Interviewer: The target is a cobalt ABC transporter substrate-binding protein from Nevskia, perhaps only one domain of it. Its sequence is: MSSPVRFRHLAVLGLLFAAGSSQAHQIWIEQDAKGAALYFGEFRLNLHEDSPGILDKLAKPAGLLIAADGEEQAVVLEKKTTEYVLASRATKGQSLLVEDLAYPVREARGELGLTGKMLWVPHARYVSDLAARKPKLALDIVPTGEAGAFRVYWNGEAVPGAKVEVVAMSGWSREVAADETGTIHALLPWRGRYLLLSHHTEKTPGEAGGKPYDFITHTSTLSFELAKGDQSPPVPPLAAPSL
The binder is a 75-residue minibinder, which starts as: MKKEELLKEGEVEFEYKGYYFNLELLPLKDGKYFVPITIKEKDDKEKDTFNIHSNTSKDPEEVIDDALDLAIDFA

Computed backbone of the complex, before any changes:
């Protein structure tokens, strides 16, 4: 591999710490005693984008609460300086979902090995517990009810071999691949917040908001908290928003 | 020099004792700085990425020194 010490050619060369991390913005939901919030940024870096700023690119984030029996209820989101606040919170067996189908078309500059104009479709699911869930989002990662086991779905069908990044709130991560049933088995070493992250690309050109695009990339997150386990390594301090 | 590069460019990557390191100098909202340190083991089949971070300080050189020490200690 490369010799030590040249950030410029290492940043260009890919697998070391390349475009994935710098271009891996996602949305995700966190819930605490105060309620639920949607963030846009990088979970690994504890980075939340601000309004005015990049948070404003989420054009029409739409929220949904799914009850344990499967009943769905629209959730109002209110934009704040560093997050959207969700009007509902998830309780036992429930999920909160957000997606934005109107994110502006942009130039992909090598993320996921892709170039050209991209329609990016972010999805987020938060679960209050790890009981089994049925898929709902076009790209969805759901708990199976078995400890550490999650399933990836694309349009309601399991995705064998799907790649999922498991991210702990400290910033530790591990990439895993789903087995033949679409199931990943995640190591969750500490208590605290986690994010599972996956991508799916459709090479289907089209037009959105009067702008042509060459392909669609979906990015889906599943967030949850583990109440038990070893103490987490430190969470990074809140980073300032991107320039 | 890793410190000079991090101060000038805001990011540095290097290999040391079988690990790859990425250090970024990031501002915090309160005017302080910190350095997240992203670490991958060379040839790691499990594709783990470790993160640690420096202390926080208004002096960017202080947090860079701390981060470089932490990277050395990790390896």
């Amino acid at each position: 591999m490369s010799s030590p010490v040249r950030f410029r050619h290492l940043a260009v060369l890919g697998l070391l710490f390349a475009a994935g991390s710098s271009q891996a913005h996602q949305i995700w939901i966190e819930q605490d005693a105060k309620g639920a919030a949607l963030y846009f940024g990088e979970f690994r870096l504890n980075l939340h984008e601000d309004s005015p700023g990049i948070l404003d690119k989420l054009a029409k984030p739409a929220g949904l609460l799914i009850a344990a029996d499967g009943e769905e209820q629209a959730v109002v989101l209110e934009k704040k300086t560093t997050e959207y606040v969700l009007a509902s919170r998830a309780t036992k067996g429930q999920s909160l979902l957000v997606e934005d189908l109107a994110y502006p078309v942009r130039e992909a500059r090598g993320e996921l090995g892709l170039t050209g104009k991209m329609l990016w479709v972010p999805h987020a699911r938060y679960v209050s517990d790890l009981a089994a869930r049925k898929p709902k989002l076009a790209l969805d990662i759901v708990p199976t009810g078995e400890a550490g086991a999650f399933r990836v779905y694309w349009n309601g069908e399991a995705v064998p071999g799907a790649k999922v990044e498991v991210v702990a709130m400290s910033g530790w991560s591990r990439e895993v691949a789903a087995d033949e049933t679409g199931t990943i088995h995640a190591l969750l070493p500490w208590r605290g917040r986690y994010l599972l992250l996956s991508h799916h690309t459709e090479k289907t050109p089209g037009e959105a908001g009067g702008k042509p695009y060459d392909f669609i990339t979906h990015t889906s997150t599943l967030s949850f908290e583990l109440a038990k386990g070893d103490q987490s390594p430190p969470v990074p301090p809140l980073a300032a928003p991107s320039l | 020099m890793k410190k000079e590069e991090l101060l000038k460019e805001g990011e540095v990557e290097f290999e040391y004792k079988g690990y790859y390191f990425n250090l970024e100098l990031l501002p915090l909202k309160d005017g302080k700085y910190f350095v997240p340190i992203t670490i991958k083991e060379k040839d790691d089949k499990e594709k783990d990425t470790f993160n640690i971070h420096s202390n926080t300080s208004k002096d960017p050189e202080e947090v860079i020194d701390d981060a470089l020490d932490l990277a050395i200690d990790f390896a």
Where do the two meet?

Designer: Mostly along the binder's strands. Its Tyr20, Asn22 and Lys40 gather around Phe17, in an early loop of the target. Residues 46 to 51 run beside the target strand from Gly171 to Glu175, where Trp172 and Arg174 stand out. Pro27, Phe34 and His53 meet the target's proline-rich tail, Pro234 to Pro241. Every structure and every verdict on binding here is computed, not measured, so whether any of these designs really binds is unknown.

Interviewer: The first step puts leucine in place of Pro27, on a strand facing the tail. Would that variant bind the target less well than the incumbent, the starting design?

Designer: No, it is predicted to bind about as well, so the incumbent stays. Pro27 pairs backbone to backbone with the target's Ala240 and packs against it. Leu27 does the same with Ser242 instead, while neighbouring Leu28 trades Pro237 for Ala239 and Lys29 takes up the backbone pairing with Ala240. My inference is that one set of tail contacts simply replaces another.

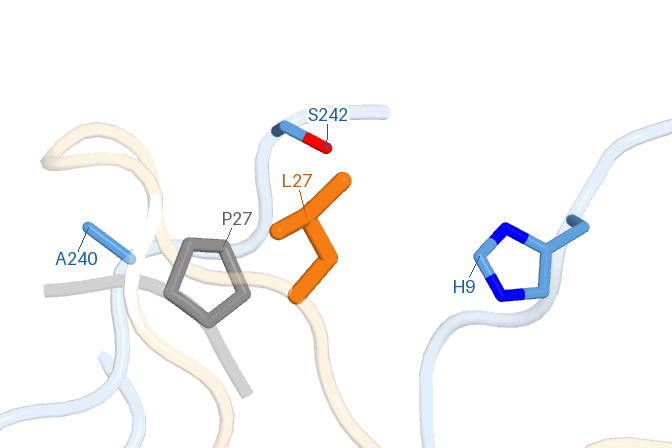
Leucine (orange) in place of Pro27 (gray), with the target's His9, Ala240 and Ser242 in blue. The close-ups each come from a single predicted structure, whose polar contacts are dashed; the text follows the consensus of the predictions, so the two can differ.

Interviewer: Next, three replacements together: aspartate in place of Glu9, phenylalanine in place of Tyr20 and methionine in place of Phe21. Do they hurt the binder's binding?

Designer: No, predicted binding is essentially unchanged, and the incumbent stays. On the first helix, Asp9 gains packing on the target's His9. On the second strand, Phe20 still covers the target's Leu16 and Phe17, as Tyr20 did, and residue 21 only grazes Phe17 either way. Presumably the ring at position 20 matters more here than its hydroxyl.

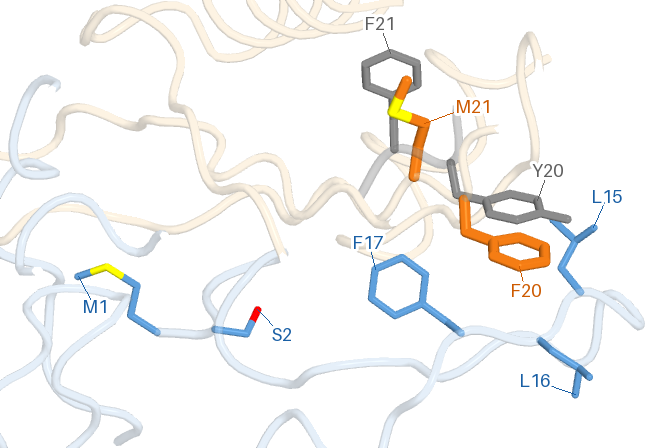
Phenylalanine in place of Tyr20 and methionine in place of Phe21, near the target's Met1, Ser2, Leu15, Leu16 and Phe17.

Interviewer: Methionine in place of Glu15, on the first strand. Does it compromise recognition of the target?

Designer: No, recognition is predicted to be unaffected, and the incumbent stays. Neither side chain has a steady contact with the target. Lys47 of the binder does lose its packing on the target's Glu175, but that appears to cost little.

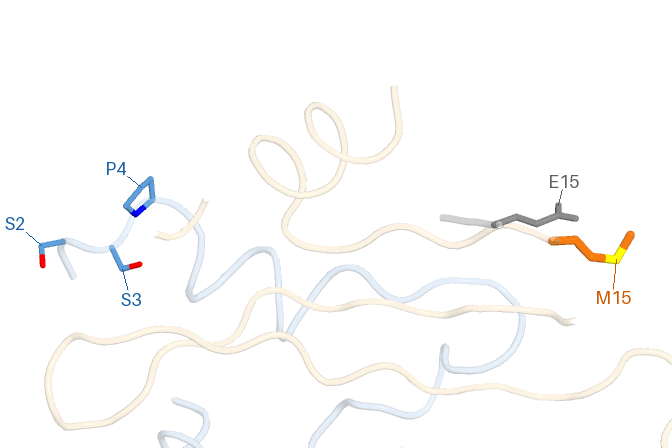
Methionine in place of Glu15, with the target's Ser2, Ser3 and Pro4.

Interviewer: Tryptophan in place of His53, at the end of the last strand. Would the binder bind better or worse?

Designer: Better, and by a large margin, according to the prediction; this variant becomes the incumbent. His53 packs on the target's Pro234, Pro236 and Pro237. Trp53 keeps all three and adds Val235. A likely reason is that a broad aromatic surface suits a run of prolines better than a small, polar ring does.

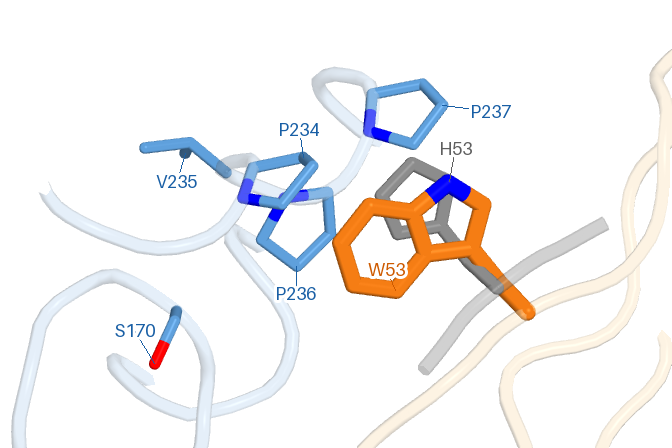
Tryptophan in place of His53, against the target's Ser170, Pro234, Val235, Pro236 and Pro237.

Interviewer: With Trp53 in place, alanine replaces Lys40 on the fourth strand. Would that variant be preferred over the incumbent?

Designer: No, the incumbent is predicted to bind better, and it stays. Lys40 packs on the target's Phe17; Ala40 touches nothing steadily, probably because it is too short. Nearby, Lys47 loses its backbone pairing with the target's Glu175, while Thr49 gains a hydrogen bond to Ser173.

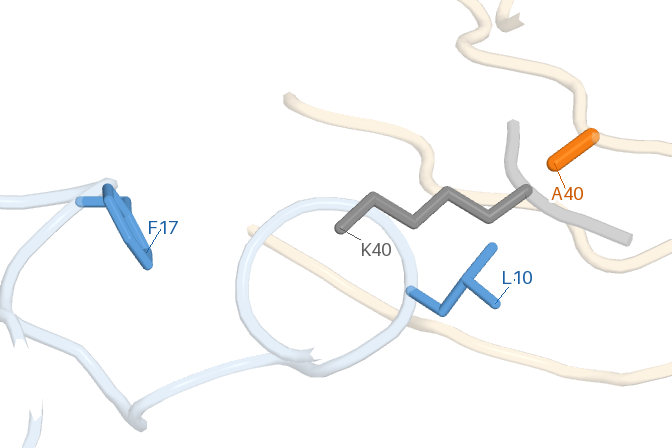
Alanine in place of Lys40, near the target's Leu10 and Phe17.

Interviewer: Serine in place of Pro60, in the second helix. Would this one bind the target less well?

Designer: No, about as well, by the prediction, so the incumbent stays. Residue 60 has no steady contact before or after. The one change is that Glu13 of the binder now packs on the target's Leu13.

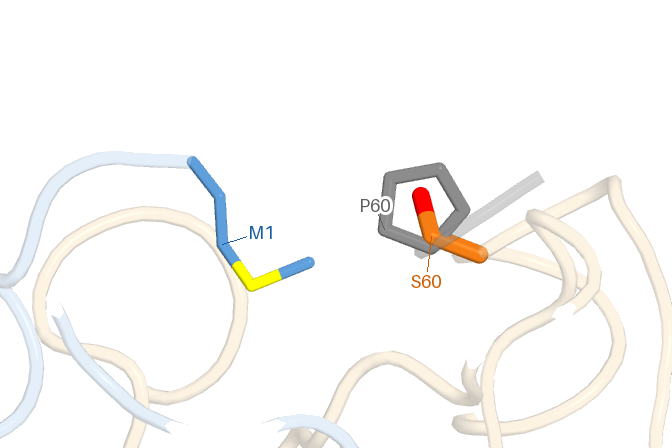
Serine in place of Pro60, with the target's Met1.

Interviewer: Now methionine in place of Pro27, serine in place of Leu28 and proline in place of Phe50. Do they hurt the binder's binding?

Designer: Yes, badly, by the prediction; the incumbent stays. Met27 keeps the backbone pairing with the target's Ala240 but loses the packing on Ala240 and Pro241. Residue 28 brushes the tail either way. Phe50 packs on the target's Trp172, and Pro50 hardly reaches it. Elsewhere, Glu46 loses its salt bridge with Arg174 and Lys40 its hold on Phe17, despite new contacts from Lys29 and Asn51. Losing the ring beside Trp172 is a plausible cause, but the three replacements can't be separated.

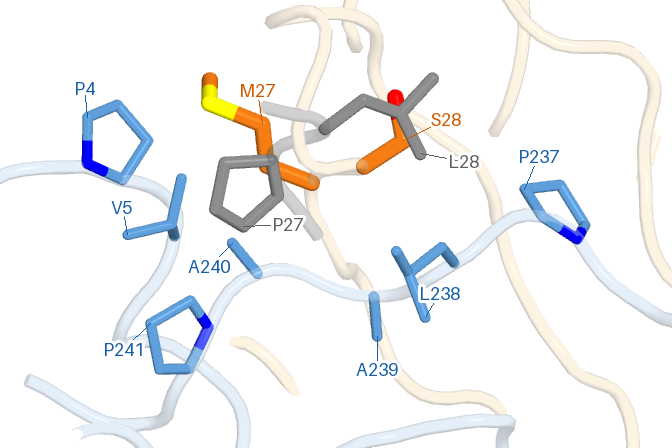
Methionine in place of Pro27 and serine in place of Leu28, with the target's Pro4, Val5, Pro237, Leu238, Ala239, Ala240 and Pro241.

Interviewer: Aspartate in place of Glu9, valine in place of Ile39 and tyrosine in place of Lys40. Is recognition of the target compromised?

Designer: Yes, severely, the prediction says, and the incumbent stays. Glu9 only grazes the target's Phe7, and Asp9 loses even that. Residue 39 has no steady contact in either version. Tyr40 fails to keep the packing on Phe17, so bulk alone doesn't seem to replace lysine. Tyr20 also lets go of Phe17, and Lys47 loses both its backbone pairing and its salt bridge with Glu175. No single replacement can be blamed.

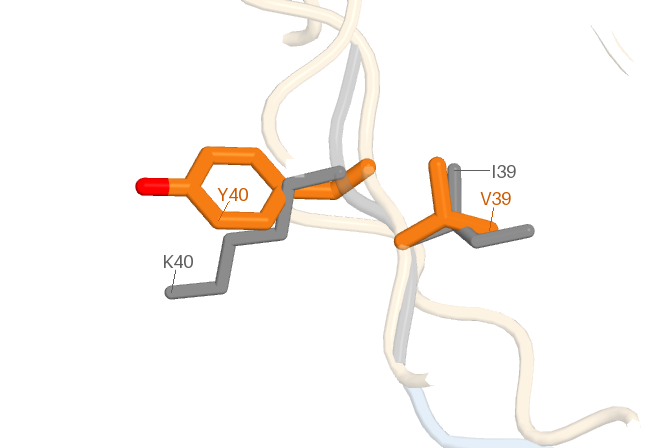
Tyrosine in place of Lys40 and valine in place of Ile39, with the old binder laid onto the new pose and no target residue close enough to draw.

Interviewer: Serine in place of Met1, glutamine in place of Glu24 and tyrosine in place of Phe34. Better or worse?

Designer: Neither; predicted binding is similar, and the incumbent stays. Residue 1 touches nothing steadily, and residue 24 only skims the target's Leu45 in both versions. Phe34 packs on Pro237 and Ala239 of the tail, and Tyr34 keeps just Pro237. Tyr20 also loses Phe17. The contacts alone don't show why these losses cost so little.

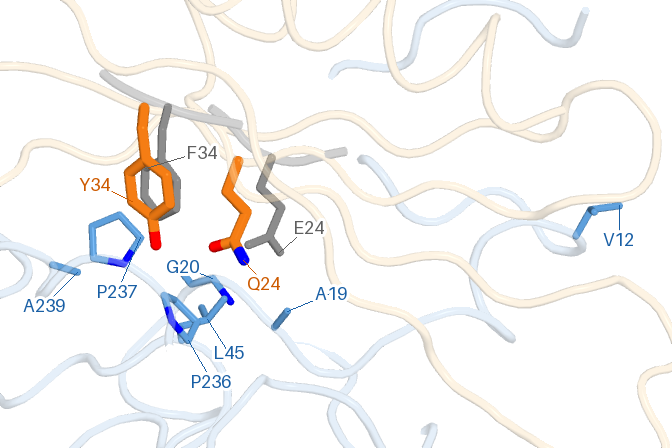
Tyrosine in place of Phe34 and glutamine in place of Glu24, with the target's Val12, Ala19, Gly20, Leu45, Pro236, Pro237 and Ala239.

Interviewer: Tyrosine in place of Asp48, on the last strand. Would that variant be preferred over the incumbent for engaging the target?

Designer: No, the incumbent is predicted to bind better, and it stays. Asp48 packs on the target's Trp172 and forms a salt bridge with Arg174. Tyr48 packs on both residues but has no charge to offer the arginine, which is the likeliest reason for the loss. New contacts from Glu24 to Arg44 and from Leu26 to Leu45 evidently don't make up for it.

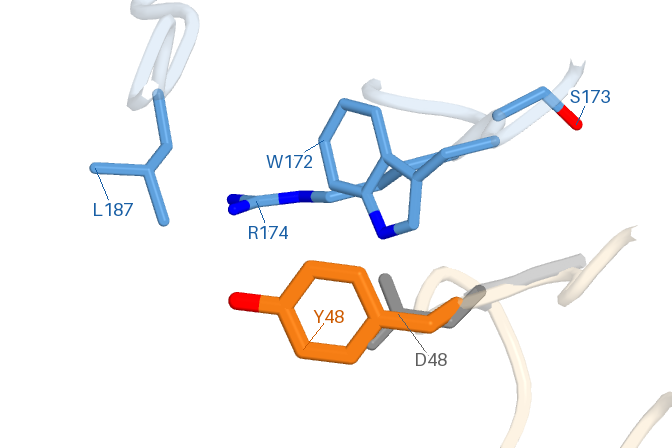
Tyrosine in place of Asp48, with the target's Trp172, Ser173, Arg174 and Leu187.

Interviewer: Arginine in place of Glu11, aspartate in place of Asn22 and phenylalanine in place of Leu26. Would the variant bind less well?

Designer: Yes, less well, by the prediction, and the incumbent stays. Arg11 loses a slight touch on the target's Leu10. Asp22 loses the packing on Phe17 that Asn22 has, perhaps because a charged group sits less easily against an aromatic ring. Phe26 keeps Leu47 and adds Ser242. Pro27, however, loses both its pairing with Ala240 and its packing there, even as Lys29 gains new hydrogen bonds. The blame can't be divided among the three.

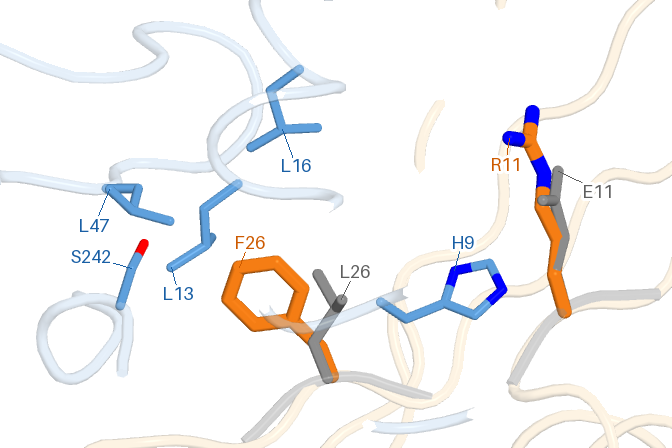
Phenylalanine in place of Leu26 and arginine in place of Glu11, with the old binder laid onto the new pose and the target's His9, Leu13, Leu16, Leu47 and Ser242.

Interviewer: Valine in place of Glu24, phenylalanine in place of Lys40 and alanine in place of Thr56. Does this hurt the binder's binding?

Designer: Yes, by a wide margin in the prediction, so the incumbent stays. Val24 loses the faint contact with the target's Leu45, and residue 56 has no steady contact either way. Phe40, like the other replacements tried there, gives up the packing on Phe17. Asn22 loses Phe17 too, and Lys47 its backbone pairing with Glu175. Position 40 is a reasonable suspect, though not an isolated one.

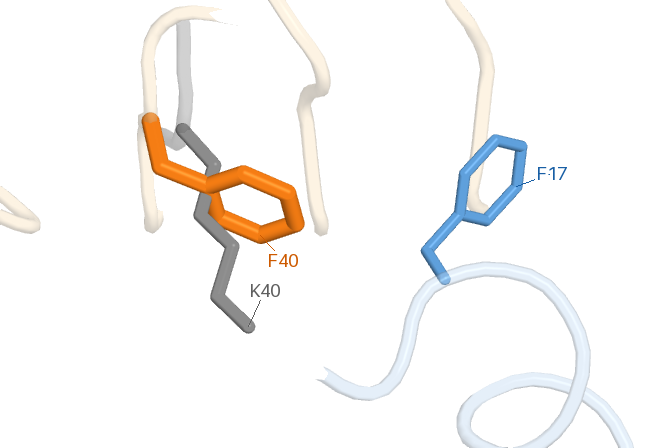
Phenylalanine in place of Lys40, near the target's Phe17.

Interviewer: Glutamate in place of Gly10, glycine in place of Pro27 and tyrosine in place of Phe34. Is recognition compromised?

Designer: Yes, drastically, according to the prediction; the incumbent stays. The model can't place this variant reliably on the target, so its new contacts can't be read. What is at stake is Gly10's light touch on Phe7, Pro27's pairing and packing on the tail, and Phe34's packing beside it. Glycine is more flexible than proline and has no side chain to pack, which may contribute, but the trio can't be untangled.

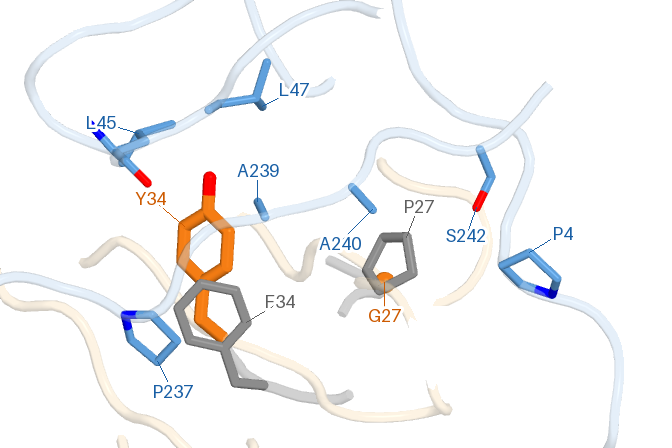
Glycine in place of Pro27 and tyrosine in place of Phe34, laid onto the earlier design's pose, with the target's Pro4, Leu45, Leu47, Pro237, Ala239, Ala240 and Ser242.

Interviewer: Leucine in place of Lys2, methionine in place of Glu24 and glutamine in place of Glu46. Would the binder bind better or worse?

Designer: Better, the prediction says, and this variant becomes the incumbent. Residue 2 has no steady contact before or after. Met24 now packs on the target's Leu45, which Glu24 only skims; an oily side chain plausibly suits leucine better. Gln46 still packs on Arg174 and exchanges the salt bridge for a hydrogen bond. Lys40 loses its packing on Phe17, yet the design still improves. Which replacement deserves the credit is unresolved.

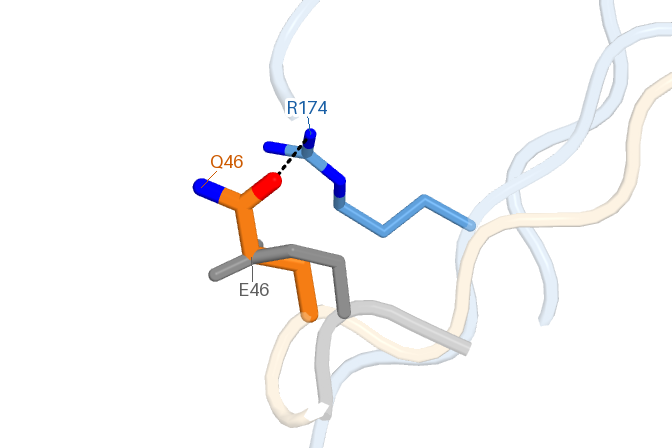
Glutamine in place of Glu46, beside the target's Arg174.

Interviewer: On that new incumbent, methionine in place of Leu7, in the first helix. Would it be preferred?

Designer: No; neither is predicted to bind better, and the incumbent stays. Residue 7 makes no steady contact in either version, and both side chains are oily and similar in size.

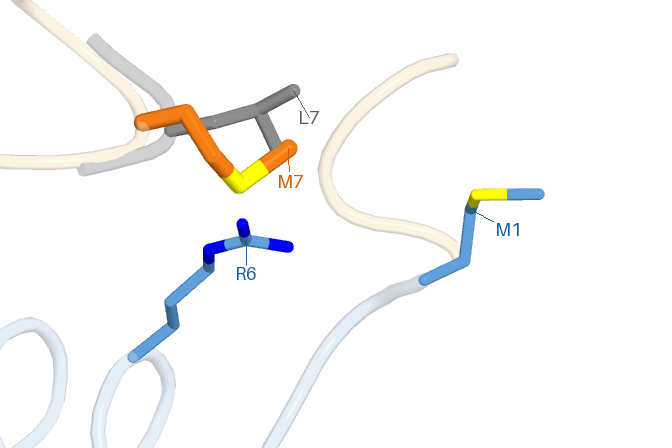
Methionine in place of Leu7, with the target's Met1 and Arg6.

Interviewer: Phenylalanine in place of Tyr33, on the third strand. Would this variant bind less well?

Designer: No, about as well, by the prediction, and the incumbent stays. Position 33 has no steady contact with the target, so losing a hydroxyl there seems to matter little.

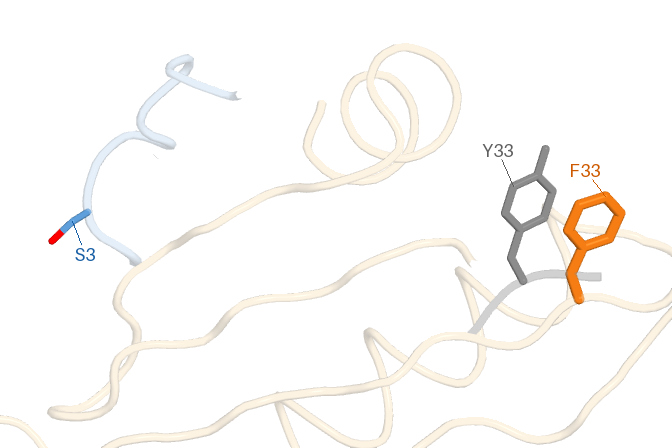
Phenylalanine in place of Tyr33, near the target's Ser3.

Interviewer: The same phenylalanine in place of Tyr33, now with glutamine in place of Leu28 and glutamate in place of Ile72. Does this hurt the binder's binding?

Designer: No, it is predicted to help, and the variant becomes the incumbent. Leu28 only brushes the tail, while the side chain of Gln28 hydrogen-bonds to the backbone of the target's Leu238. Glu72, on the second helix, now packs on Phe7, as do Phe14 and Tyr16, and Thr56 reaches Pro237. Since the change at 33 alone made no difference, the gain probably comes from position 28, position 72 or the two together. A polar side chain able to bond with the exposed tail backbone is one plausible reason.

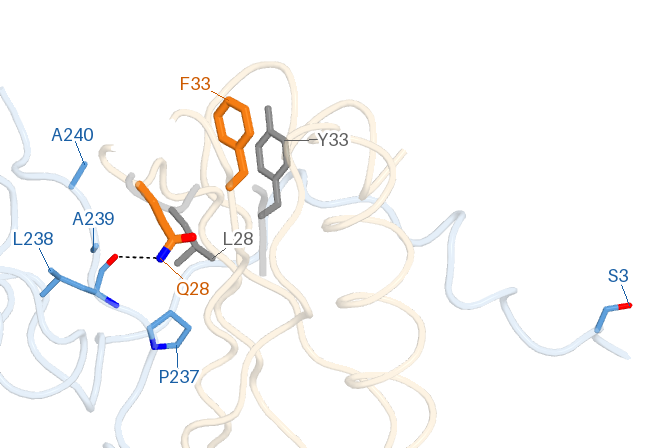
Glutamine in place of Leu28 and phenylalanine in place of Tyr33, with the target's Ser3, Pro237, Leu238, Ala239 and Ala240.

Interviewer: So which design stands as the overall best?

Designer: That last one, predicted to bind far better than the start. It carries Leu2, Met24, Gln28, Phe33, Gln46, Trp53 and Glu72.
Its full sequence is: MLKEELLKEGEVEFEYKGYYFNLMLLPQKDGKFFVPITIKEKDDKQKDTFNIWSNTSKDPEEVIDDALDLAEDFA

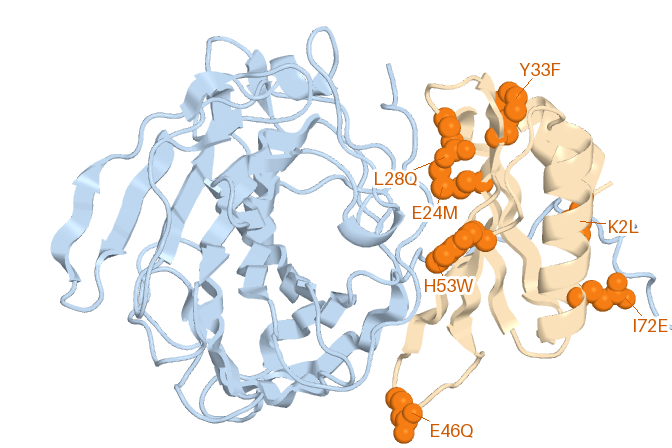
The whole complex, target pale blue and binder pale orange, with the side chains that differ from the start as orange spheres.

Interviewer: What does this target want from a binder?

Designer: The predictions favor a large aromatic at position 53, spread over the tail's prolines; that is the clearest lesson, because tryptophan was tested there alone. Along the tail, they also favor glutamine at 28, though it arrived with other changes. Proline at 27 is a sound choice: leucine is tolerated, while methionine and glycine appear only in failed combinations.

Beside the target's strand, keep an acid at 48 for Arg174, since tyrosine alone weakens predicted binding. Position 46 can apparently be glutamate or glutamine, as both engage that arginine. Keep Phe50 against Trp172; proline there is suspect, but was never tested alone.

Keep lysine at 40. Alanine alone does harm, and tyrosine and phenylalanine each sit in badly failing groups. Contact with Phe17 can't be the whole explanation, because the better designs manage without it. Asparagine at 22 looks safer than aspartate, again with doubt.

Positions 7, 15, 33 and 60 tolerate the single changes tried, so they offer freedom but little predicted gain. Above all, avoid giving up the charge facing Arg174 or the aromatic cover on the proline tail.